The target is a putative toxin-antitoxin system toxin component of the PIN family, from Synechococcales.

Target sequence: MRRVRVFFDTNVLVSAFLARGLCADLLRLVLAEHTLVSSEVVISELREVLSRKGKLPIAQIHAIETFLRDQPIAPRPEQTLELGLIDADDEWVVASAVLIDADLFVTGDQGVLACVAPPIPIINPRGCWEQLRSPG

Starting nanobody, numbered sequentially like the target: QVQLVESGGGLVQPGGSLRLSCAASGFTLEDYDLYWVRQAPGKGPEWLSHMNAFDGSTKYTDSVKGRFTISRDNAKNTLYLQMNSLKPDDTAVYYCVASDIDDGERVYWGQGTQVTVSS

Structure prediction before any mutation:
């Protein structure tokens, strides 16, 4: 059984760190059985979101960032992909997932999930959970 | 009972304006990722705008940027789309969509409201 390289978009990571639910369970599964990969694009977005919206102490934000930097991390890509997404920033996130050679891109963003012909499989957290828990 | 109810569609001349409303019941819009989507006859759905659940930031596709504005009134639990400088190409059925990242099986759609831009 090959370990899957799983790339979470920023919002999935935010939900995984801030809430108890599917995203948190999925993160634990990926860390235990597979490989979490990420990028400088995601780390930068995550720091901004946790800082602005967060009731998290700065020490917790630093701990999260340190944890992510212990995983395989892509640098910011030189150019984005032309995917036709609502948010051009999401194209940078997907481009960085391609750069780190991710097997799955996990997002709850319905606009990104609607992407036609994505360069890597784009799947929601529930779909990812079902795929990684079910060998068949 | 969870529900999204859209209103404000209609017939308008080119250059005109409309404001669409999407009233939610059974859940709090502020906790959800919110979108406006349109579907013109014979075309696939076009995802126009997104309001991010985490920070309330808004994004727009190039075809509507500068003309359309997504907004939310938390007290009324209602999402809006202000549409200015309307063009015949904006003719479509417009839907509001709400989704929760942890409840990926639950994506709520409104019934759609028709917007027709014609002289």

All structures and binding effects here were computed, and experiments might show something different.

## Variant 1: positions 54 and 107

Mutating the nanobody's Phe54 to Ile in CDR2 and Val107 to Ile in CDR3 decreased predicted affinity. The first mutation removed an aromatic ring and the second slightly enlarged a branched side chain. Neither design could be placed reliably on the target, so there were no contacts to explain the difference. The starting sequence remained the baseline.

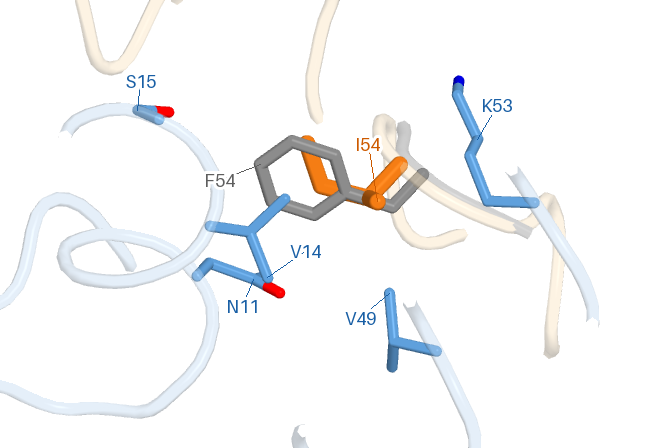
Phe54 to Ile near target Asn11, Val14 and Val49, with the old side chain in gray, the new one in orange and target residues in blue. Only one of the repeated predictions is pictured each time, with dashes for its possible hydrogen bonds; only those that persist from model to model count as bonds in the text.

## Variant 2: position 53

With Ala53 mutated to Val in CDR2, the nanobody was more likely to bind, by the model, and this became the baseline. It now had a defined position on the target, although Val53 itself made no consistent contact. The branched side chain may have helped indirectly by restricting the shape of its loop.

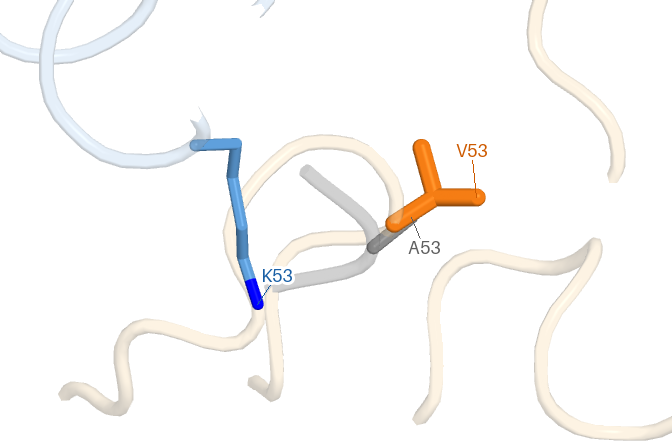
Ala53 to Val, with target Lys53.

## Variant 3: position 103

Asp103 to Asn, in CDR3, decreased predicted affinity sharply and was dropped. Asp103 had no persistent target partner, yet with Asn the whole binding arrangement became uncertain. The two side chains are almost the same size, which suggests that the carboxylate mattered, perhaps for loop shape or longer-range attraction. Direct contacts did not explain it.

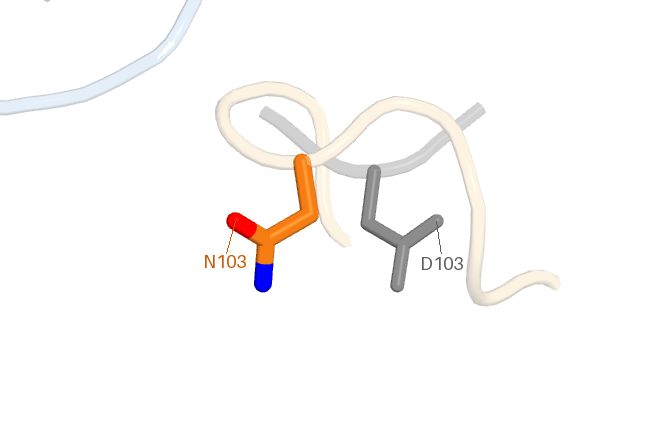
Asp103 to Asn, with no target residue close enough to be drawn.

## Variant 4: positions 99 and 102

Two CDR3 mutations, Ser99 to Asn and Asp102 to Ser, made binding much less likely, by the model. In the baseline, Ser99 rested against target Gln110, while Asp102 lay against target Gly21 and hydrogen-bonded to Ser15 and the Cys23 backbone. The variant had no reliable placement and was discarded. Asn may have crowded position 99, or Ser may have suited the loop poorly at 102.

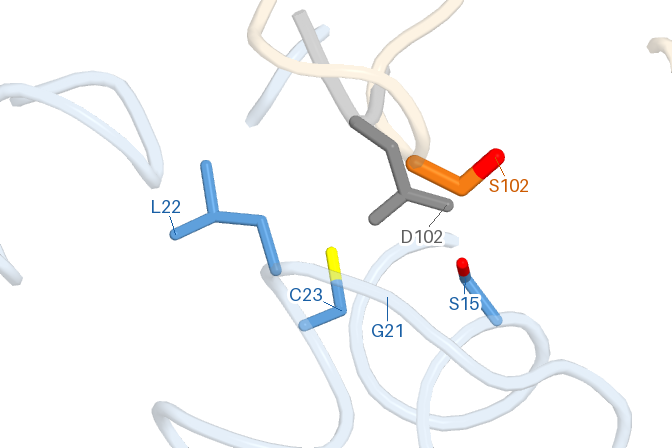
Asp102 to Ser beside target Ser15, Gly21, Leu22 and Cys23.

## Variant 5: positions 54 and 101

Predicted affinity fell steeply with Phe54 to Arg in CDR2 and Ile101 to Met in CDR3, so the baseline stood. Phe54 had covered target Asn11, Val14 and Ser15, and Ile101 had nestled against Asn11, Val12 and Gly108. The model could no longer settle on a complex. Both mutations put long, flexible side chains where stiffer hydrophobic ones had fitted, and Arg added a charge, so either could have been responsible.

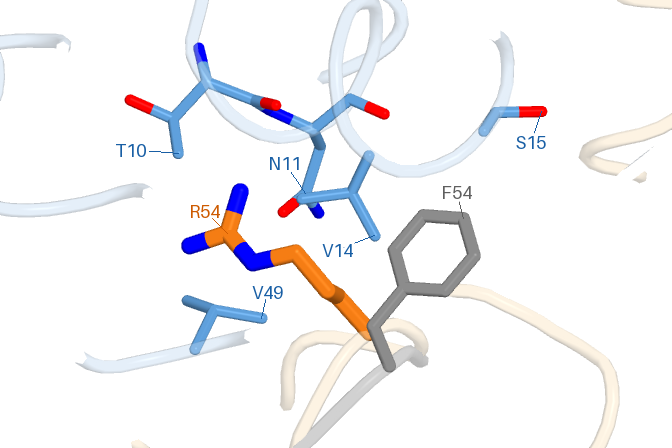
Phe54 to Arg near target Asn11, Val14 and Ser15, with the variant laid onto the earlier design's pose.

## Variant 6: position 35

Tyr35 to Phe, in CDR1, left the nanobody far less likely to bind, by the model, and was not kept. Tyr35 had leaned on target Asp109 and Gln110 and formed a hydrogen bond with the Gln110 backbone. With Phe, no dependable arrangement emerged. Since Phe keeps the ring and lacks only the hydroxyl, that hydrogen bond was probably an important anchor.

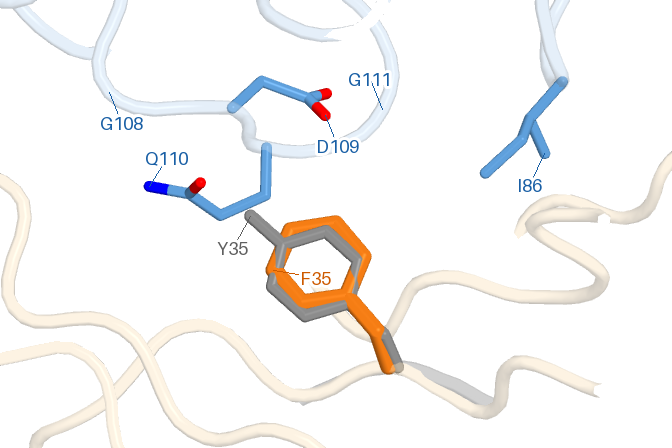
Tyr35 to Phe beside target Asp109, Gln110 and Gly111.

## Variant 7: positions 57 and 101

Ser57 to Tyr in CDR2, together with Ile101 to Tyr in CDR3, brought a large decrease in predicted affinity and was rejected. Ser57 had made no lasting target contact, whereas Ile101 sat among target Asn11, Val12 and Gly108. The variant's position on the target was unresolved. A Tyr ring may have been too bulky for the space around 101, though an effect at 57 could not be excluded.

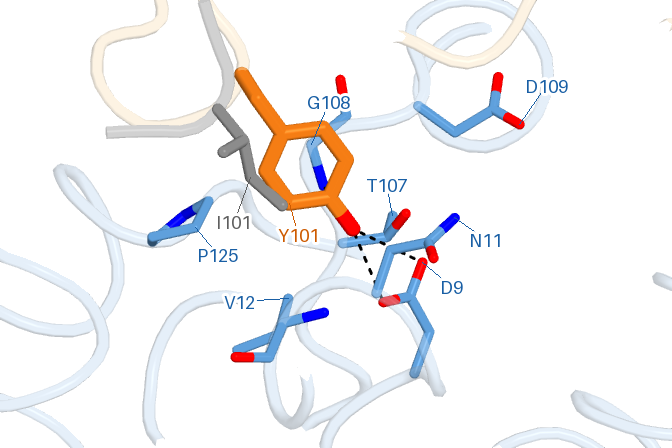
Ile101 to Tyr near target Asn11, Val12 and Gly108.

## Variant 8: positions 59 and 99

The model rated binding much less likely after Lys59 to Ile in CDR2 and Ser99 to Ala in CDR3. Lys59 had lain along target Asp87 and formed a salt bridge with Asp90, and Ser99 had touched Gln110. No trustworthy complex remained, and the baseline was unchanged. The pair removed a positive charge facing acidic residues and a hydroxyl facing an amide, both plausible costs.

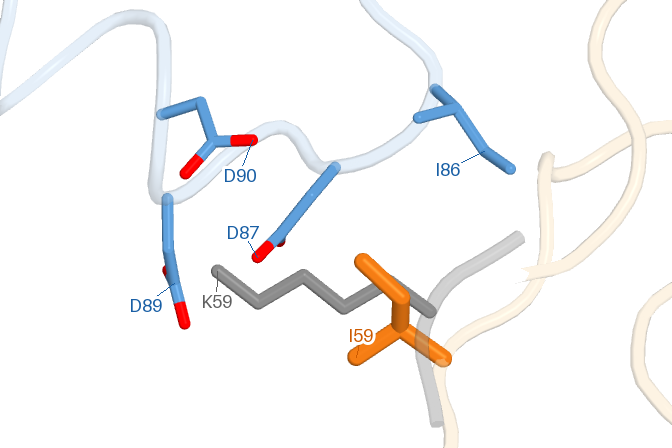
Lys59 to Ile near target Ile86, Asp87, Asp89 and Asp90.

## Variant 9: positions 35 and 54

Tyr35 to Lys in CDR1 and Phe54 to Leu in CDR2 greatly decreased predicted affinity, and neither was carried forward. The two rings had met target Asp109 and Gln110, and Asn11, Val14 and Ser15, respectively. Without them the placement was uncertain. Lys might look like a natural partner for Asp109, but it probably could not reproduce the flat surface and precisely held hydroxyl of Tyr. Leu also offered less surface than Phe.

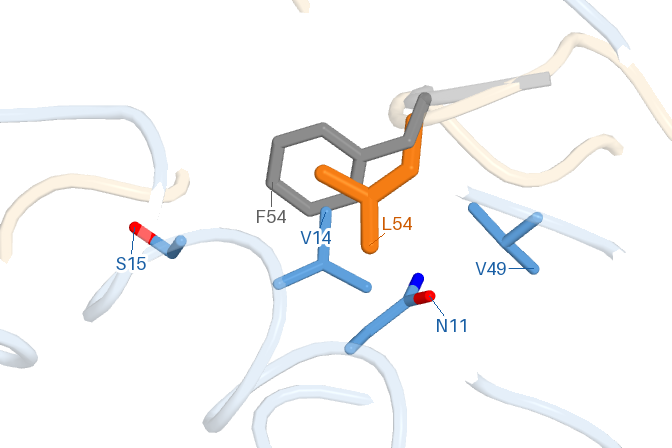
Phe54 to Leu near target Asn11, Val14 and Ser15, with the variant superimposed on the earlier design's pose.

## Variant 10: positions 56 and 105

Gly56 to Asp in CDR2 and Glu105 to Asp in CDR3 increased predicted affinity, and both entered the baseline. Neither original residue had engaged the target consistently. Asp56 now formed a salt bridge with target Lys53, and Asp105 just reached Arg126. Placing carboxylates near these basic helical residues probably helped. The salt bridge was the more visible change, but neither mutation was tested alone.

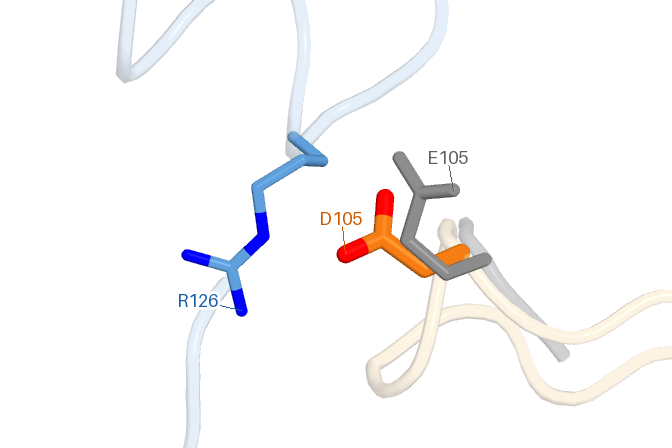
Glu105 to Asp, with target Arg126.

## Variant 11: positions 33 and 101

After Asp33 to Tyr in CDR1 and Ile101 to Thr in CDR3, the nanobody was much less likely to bind, by the model. Asp33 had only grazed target Asn11, while Ile101 had fitted against Asn11, Val12, Cys23 and Gly108. The variant lacked a convincing placement and was set aside. Thr keeps the branching of Ile but is smaller and polar, so it may have underfilled that patch. The new ring at 33 could also have interfered.

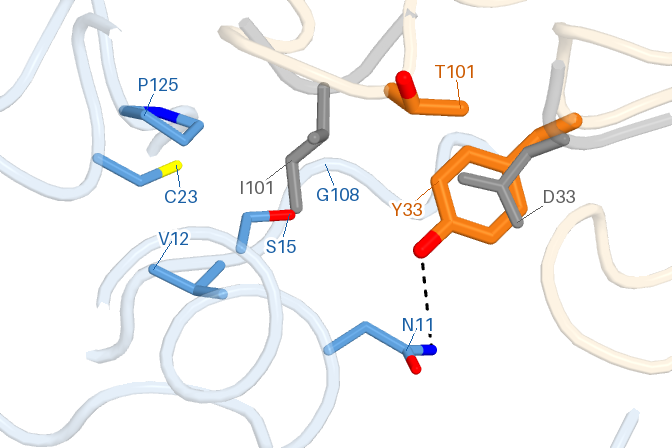
Ile101 to Thr and Asp33 to Tyr near target Asn11, Val12, Cys23 and Gly108.

## Variant 12: positions 50 and 107

A large drop in predicted affinity followed His50 to Asn in CDR2 and Val107 to Tyr in CDR3, leaving the baseline in place. His50 had hydrogen-bonded to target Asp109, and Val107 had sat against Gln110. The model found no clear arrangement for the variant. The shorter Asn may have missed Asp109, or Tyr may have crowded Gln110, which several nanobody residues already surrounded.

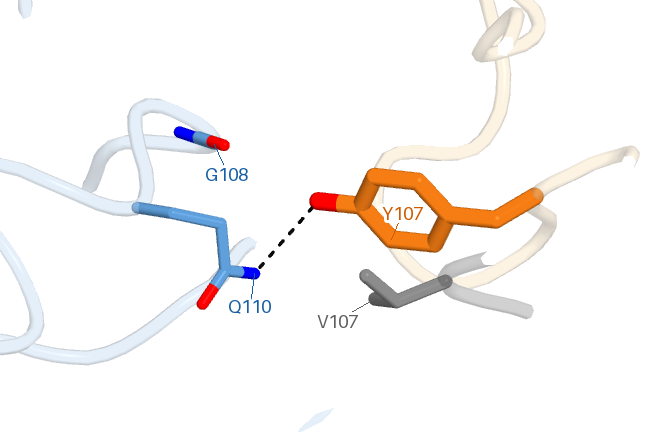
Val107 to Tyr near target Gly108 and Gln110.

## Variant 13: positions 55 and 102

Asp55 to Gln in CDR2 and Asp102 to Pro in CDR3 increased predicted affinity greatly, giving a new baseline. Position 55 traded a salt bridge with target Arg52 for a backbone hydrogen bond to the same residue. Position 102 gave up its Gly21 contact and its hydrogen bonds to target Ser15 and the Leu22 and Cys23 backbone, with the Pro ring resting on Ser15 and Cys23 instead.

The rest of the interface shifted too. Nanobody Tyr35 gained a hydrogen bond to target Asp109, His50 reached Ile86, and Phe54 exchanged Ser15 for Val49. The hydrogen bond from nanobody Asn52 to target Asn11 disappeared, as did the salt bridge from Lys59 to Asp90. Pro may have stiffened CDR3 in a useful shape while avoiding the cost of burying a charge, although Gln55 may share the credit.

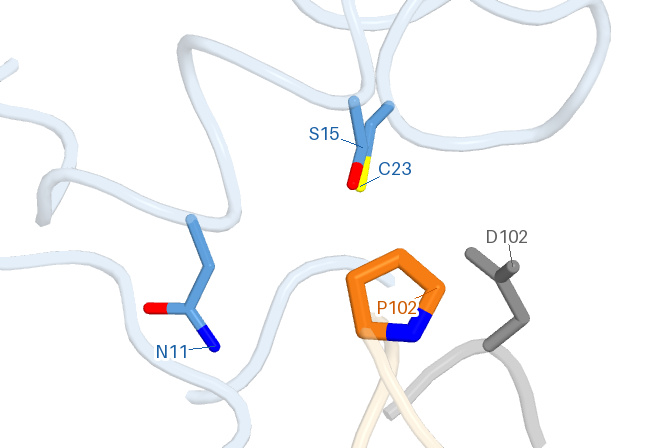
Asp102 to Pro near target Asn11, Ser15 and Cys23, with the old binder laid onto the new pose.

## Variant 14: positions 105 and 107

Asp105 to Tyr and Val107 to Pro, both in CDR3, made binding far less likely, by the model, and were dropped. In the baseline, Asp105 had by now formed a salt bridge with target Arg126. Tyr still touched Arg126 but could not pair with its charge, while Pro107 kept the Gln110 contact.

Nanobody Asp103 took up a salt bridge with Arg126 but left target Leu22. Pro102 lost Cys23, Phe54 lost Val49, and Asp33 came close to the like-charged target Asp109. Lys59 gained a contact with Ile86, but overall the changes suggested a poorer fit.

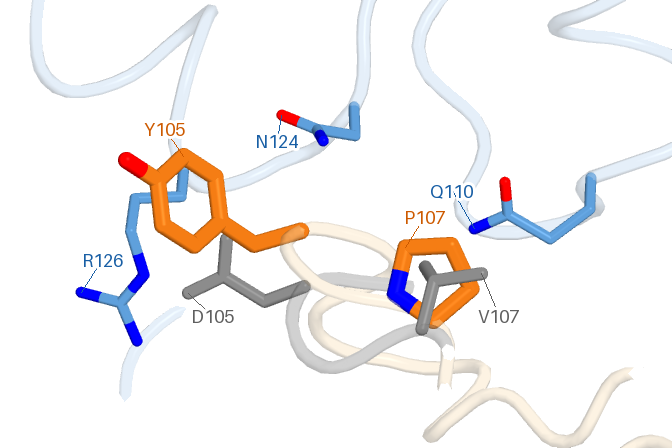
Asp105 to Tyr and Val107 to Pro near target Gln110, Asn124 and Arg126.

## Variant 15: position 105

On its own, Asp105 to Leu in CDR3 decreased predicted affinity substantially and was not retained. Leu stayed against target Arg126 without the salt bridge. Nanobody Gly104 also lost its backbone hydrogen bond to target Asn124, and Phe54 lost Val49. New salt bridges from Lys59 to target Asp87 and Asp89 did not compensate. Together with the Tyr variant, this suggested that position 105 needed a negative charge as well as contact with Arg126.

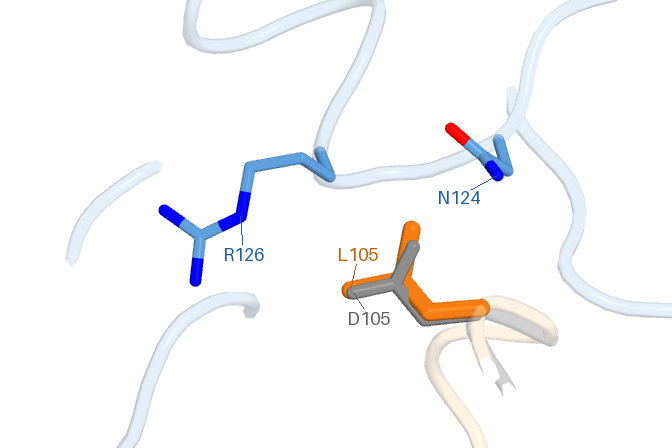
Asp105 to Leu beside target Asn124 and Arg126.

## Variant 16: positions 54 and 102

The model judged the nanobody much less likely to bind with Phe54 to Leu in CDR2 and Pro102 to Val in CDR3, so the baseline held. Phe54 had spanned target Asn11, Val14 and Val49, but Leu kept only Asn11. Val102 merely brushed target Ser15 and Cys23, where Pro had sat snugly. Nanobody Asn52 and Gln55 gained hydrogen bonds to Asn11, while Tyr35 lost its bond to Asp109. Both replacements were hydrophobic, so shape and reach appeared to matter more than hydrophobicity alone.

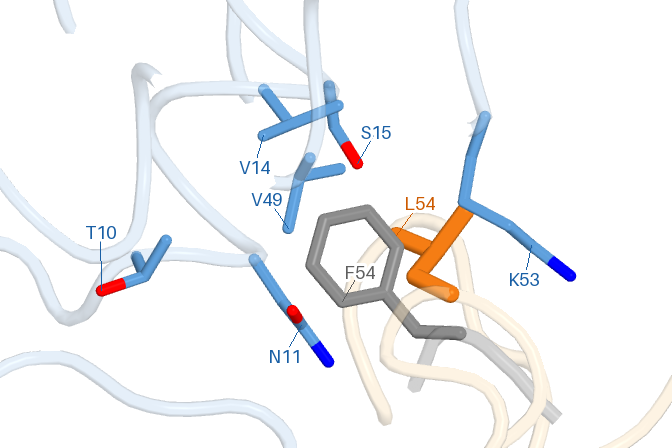
Phe54 to Leu near target Asn11, Val14 and Val49.

## Variant 17: positions 56 and 59

Predicted affinity decreased with Asp56 to Tyr and Lys59 to Ile, both in CDR2, and neither was adopted. Asp56 had only skimmed target Arg52 in this baseline, and Tyr did the same with Lys53. Ile59 kept the contact with target Asp87 and added Ile86. However, nanobody His50 lost Ile86, and Phe54 lost both Val14 and Val49. The local gain seemed to come at the expense of neighboring contacts, and removing two charges that complemented the target may also have hurt.

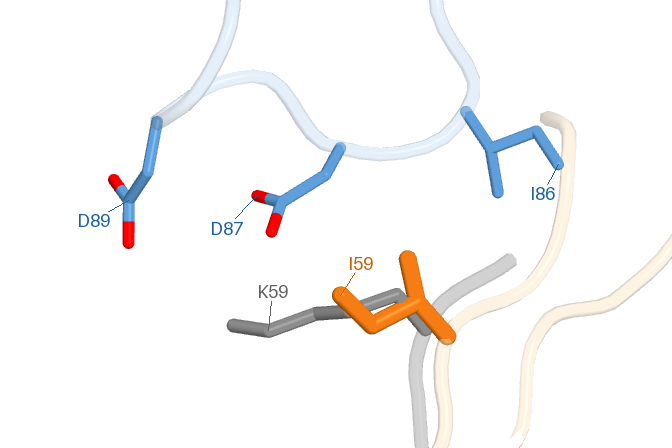
Lys59 to Ile near target Ile86, Asp87 and Asp89.

## Variant 18: positions 103 and 107

Asp103 to Glu and Val107 to Thr, both in CDR3, made the nanobody less likely to bind, by the model, and the baseline was kept. Glu103 lay against target Leu22 as Asp had, and Thr107 added a hydrogen bond to its existing Gln110 contact. Nanobody Pro102 also gained contact with target Asn11 and a backbone-to-backbone hydrogen bond with Gly108. These apparent gains did not explain the decrease.

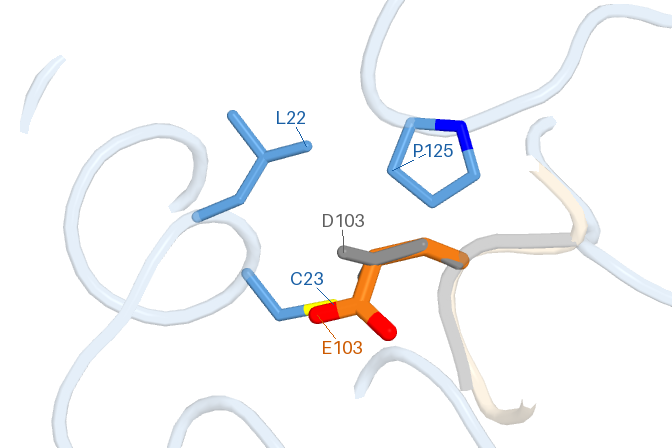
Asp103 to Glu near target Leu22, Cys23 and Pro125.

## The resulting design

The best design was variant 13, which carried Ala53 to Val, Asp55 to Gln, Gly56 to Asp, Asp102 to Pro and Glu105 to Asp. It was far more likely to bind than the start, by the model, and its interface was predicted with confidence.

Final nanobody: QVQLVESGGGLVQPGGSLRLSCAASGFTLEDYDLYWVRQAPGKGPEWLSHMNVFQDSTKYTDSVKGRFTISRDNAKNTLYLQMNSLKPDDTAVYYCVASDIPDGDRVYWGQGTQVTVSS

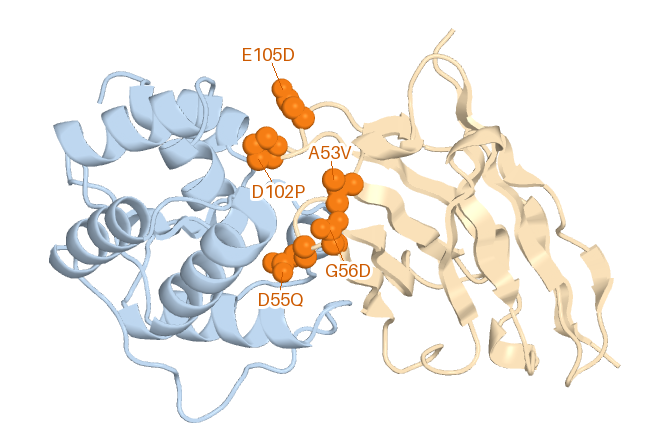
The whole final complex, with the target in pale blue, the binder in pale orange and side chains that differ from the start as orange spheres.

## What the predictions favor

The predictions favor a binder that surrounds target Gln110. Nanobody Tyr35 hydrogen-bonded to its backbone and to Asp109, with Ser99, the Gly104 backbone and Val107 also engaging Gln110. Framework Trp47 covered target Ile86, Gln110, Gly111 and Ala114, while His50 and Lys59 met Ile86 and Asp87.

Single mutations gave the clearest preferences: Tyr with its hydroxyl at 35, Asp at 105 facing target Arg126, Asp over Asn at 103, and Val over Ala at 53. Paired mutations pointed less firmly to Phe at 54 across target Asn11, Val14 and Val49, Ile at 101, and Pro at 102 against target Ser15 and Cys23, accompanied by Gln55 and Asp56.

The changes to avoid are neutralizing position 103 or 105, removing the Tyr35 hydroxyl and, more tentatively, replacing the Phe54 ring or Lys59, or adding bulk near target Gln110. Extra hydrogen bonds or salt bridges did not reliably raise predicted affinity, so each mutation is best judged by how the whole interface fits.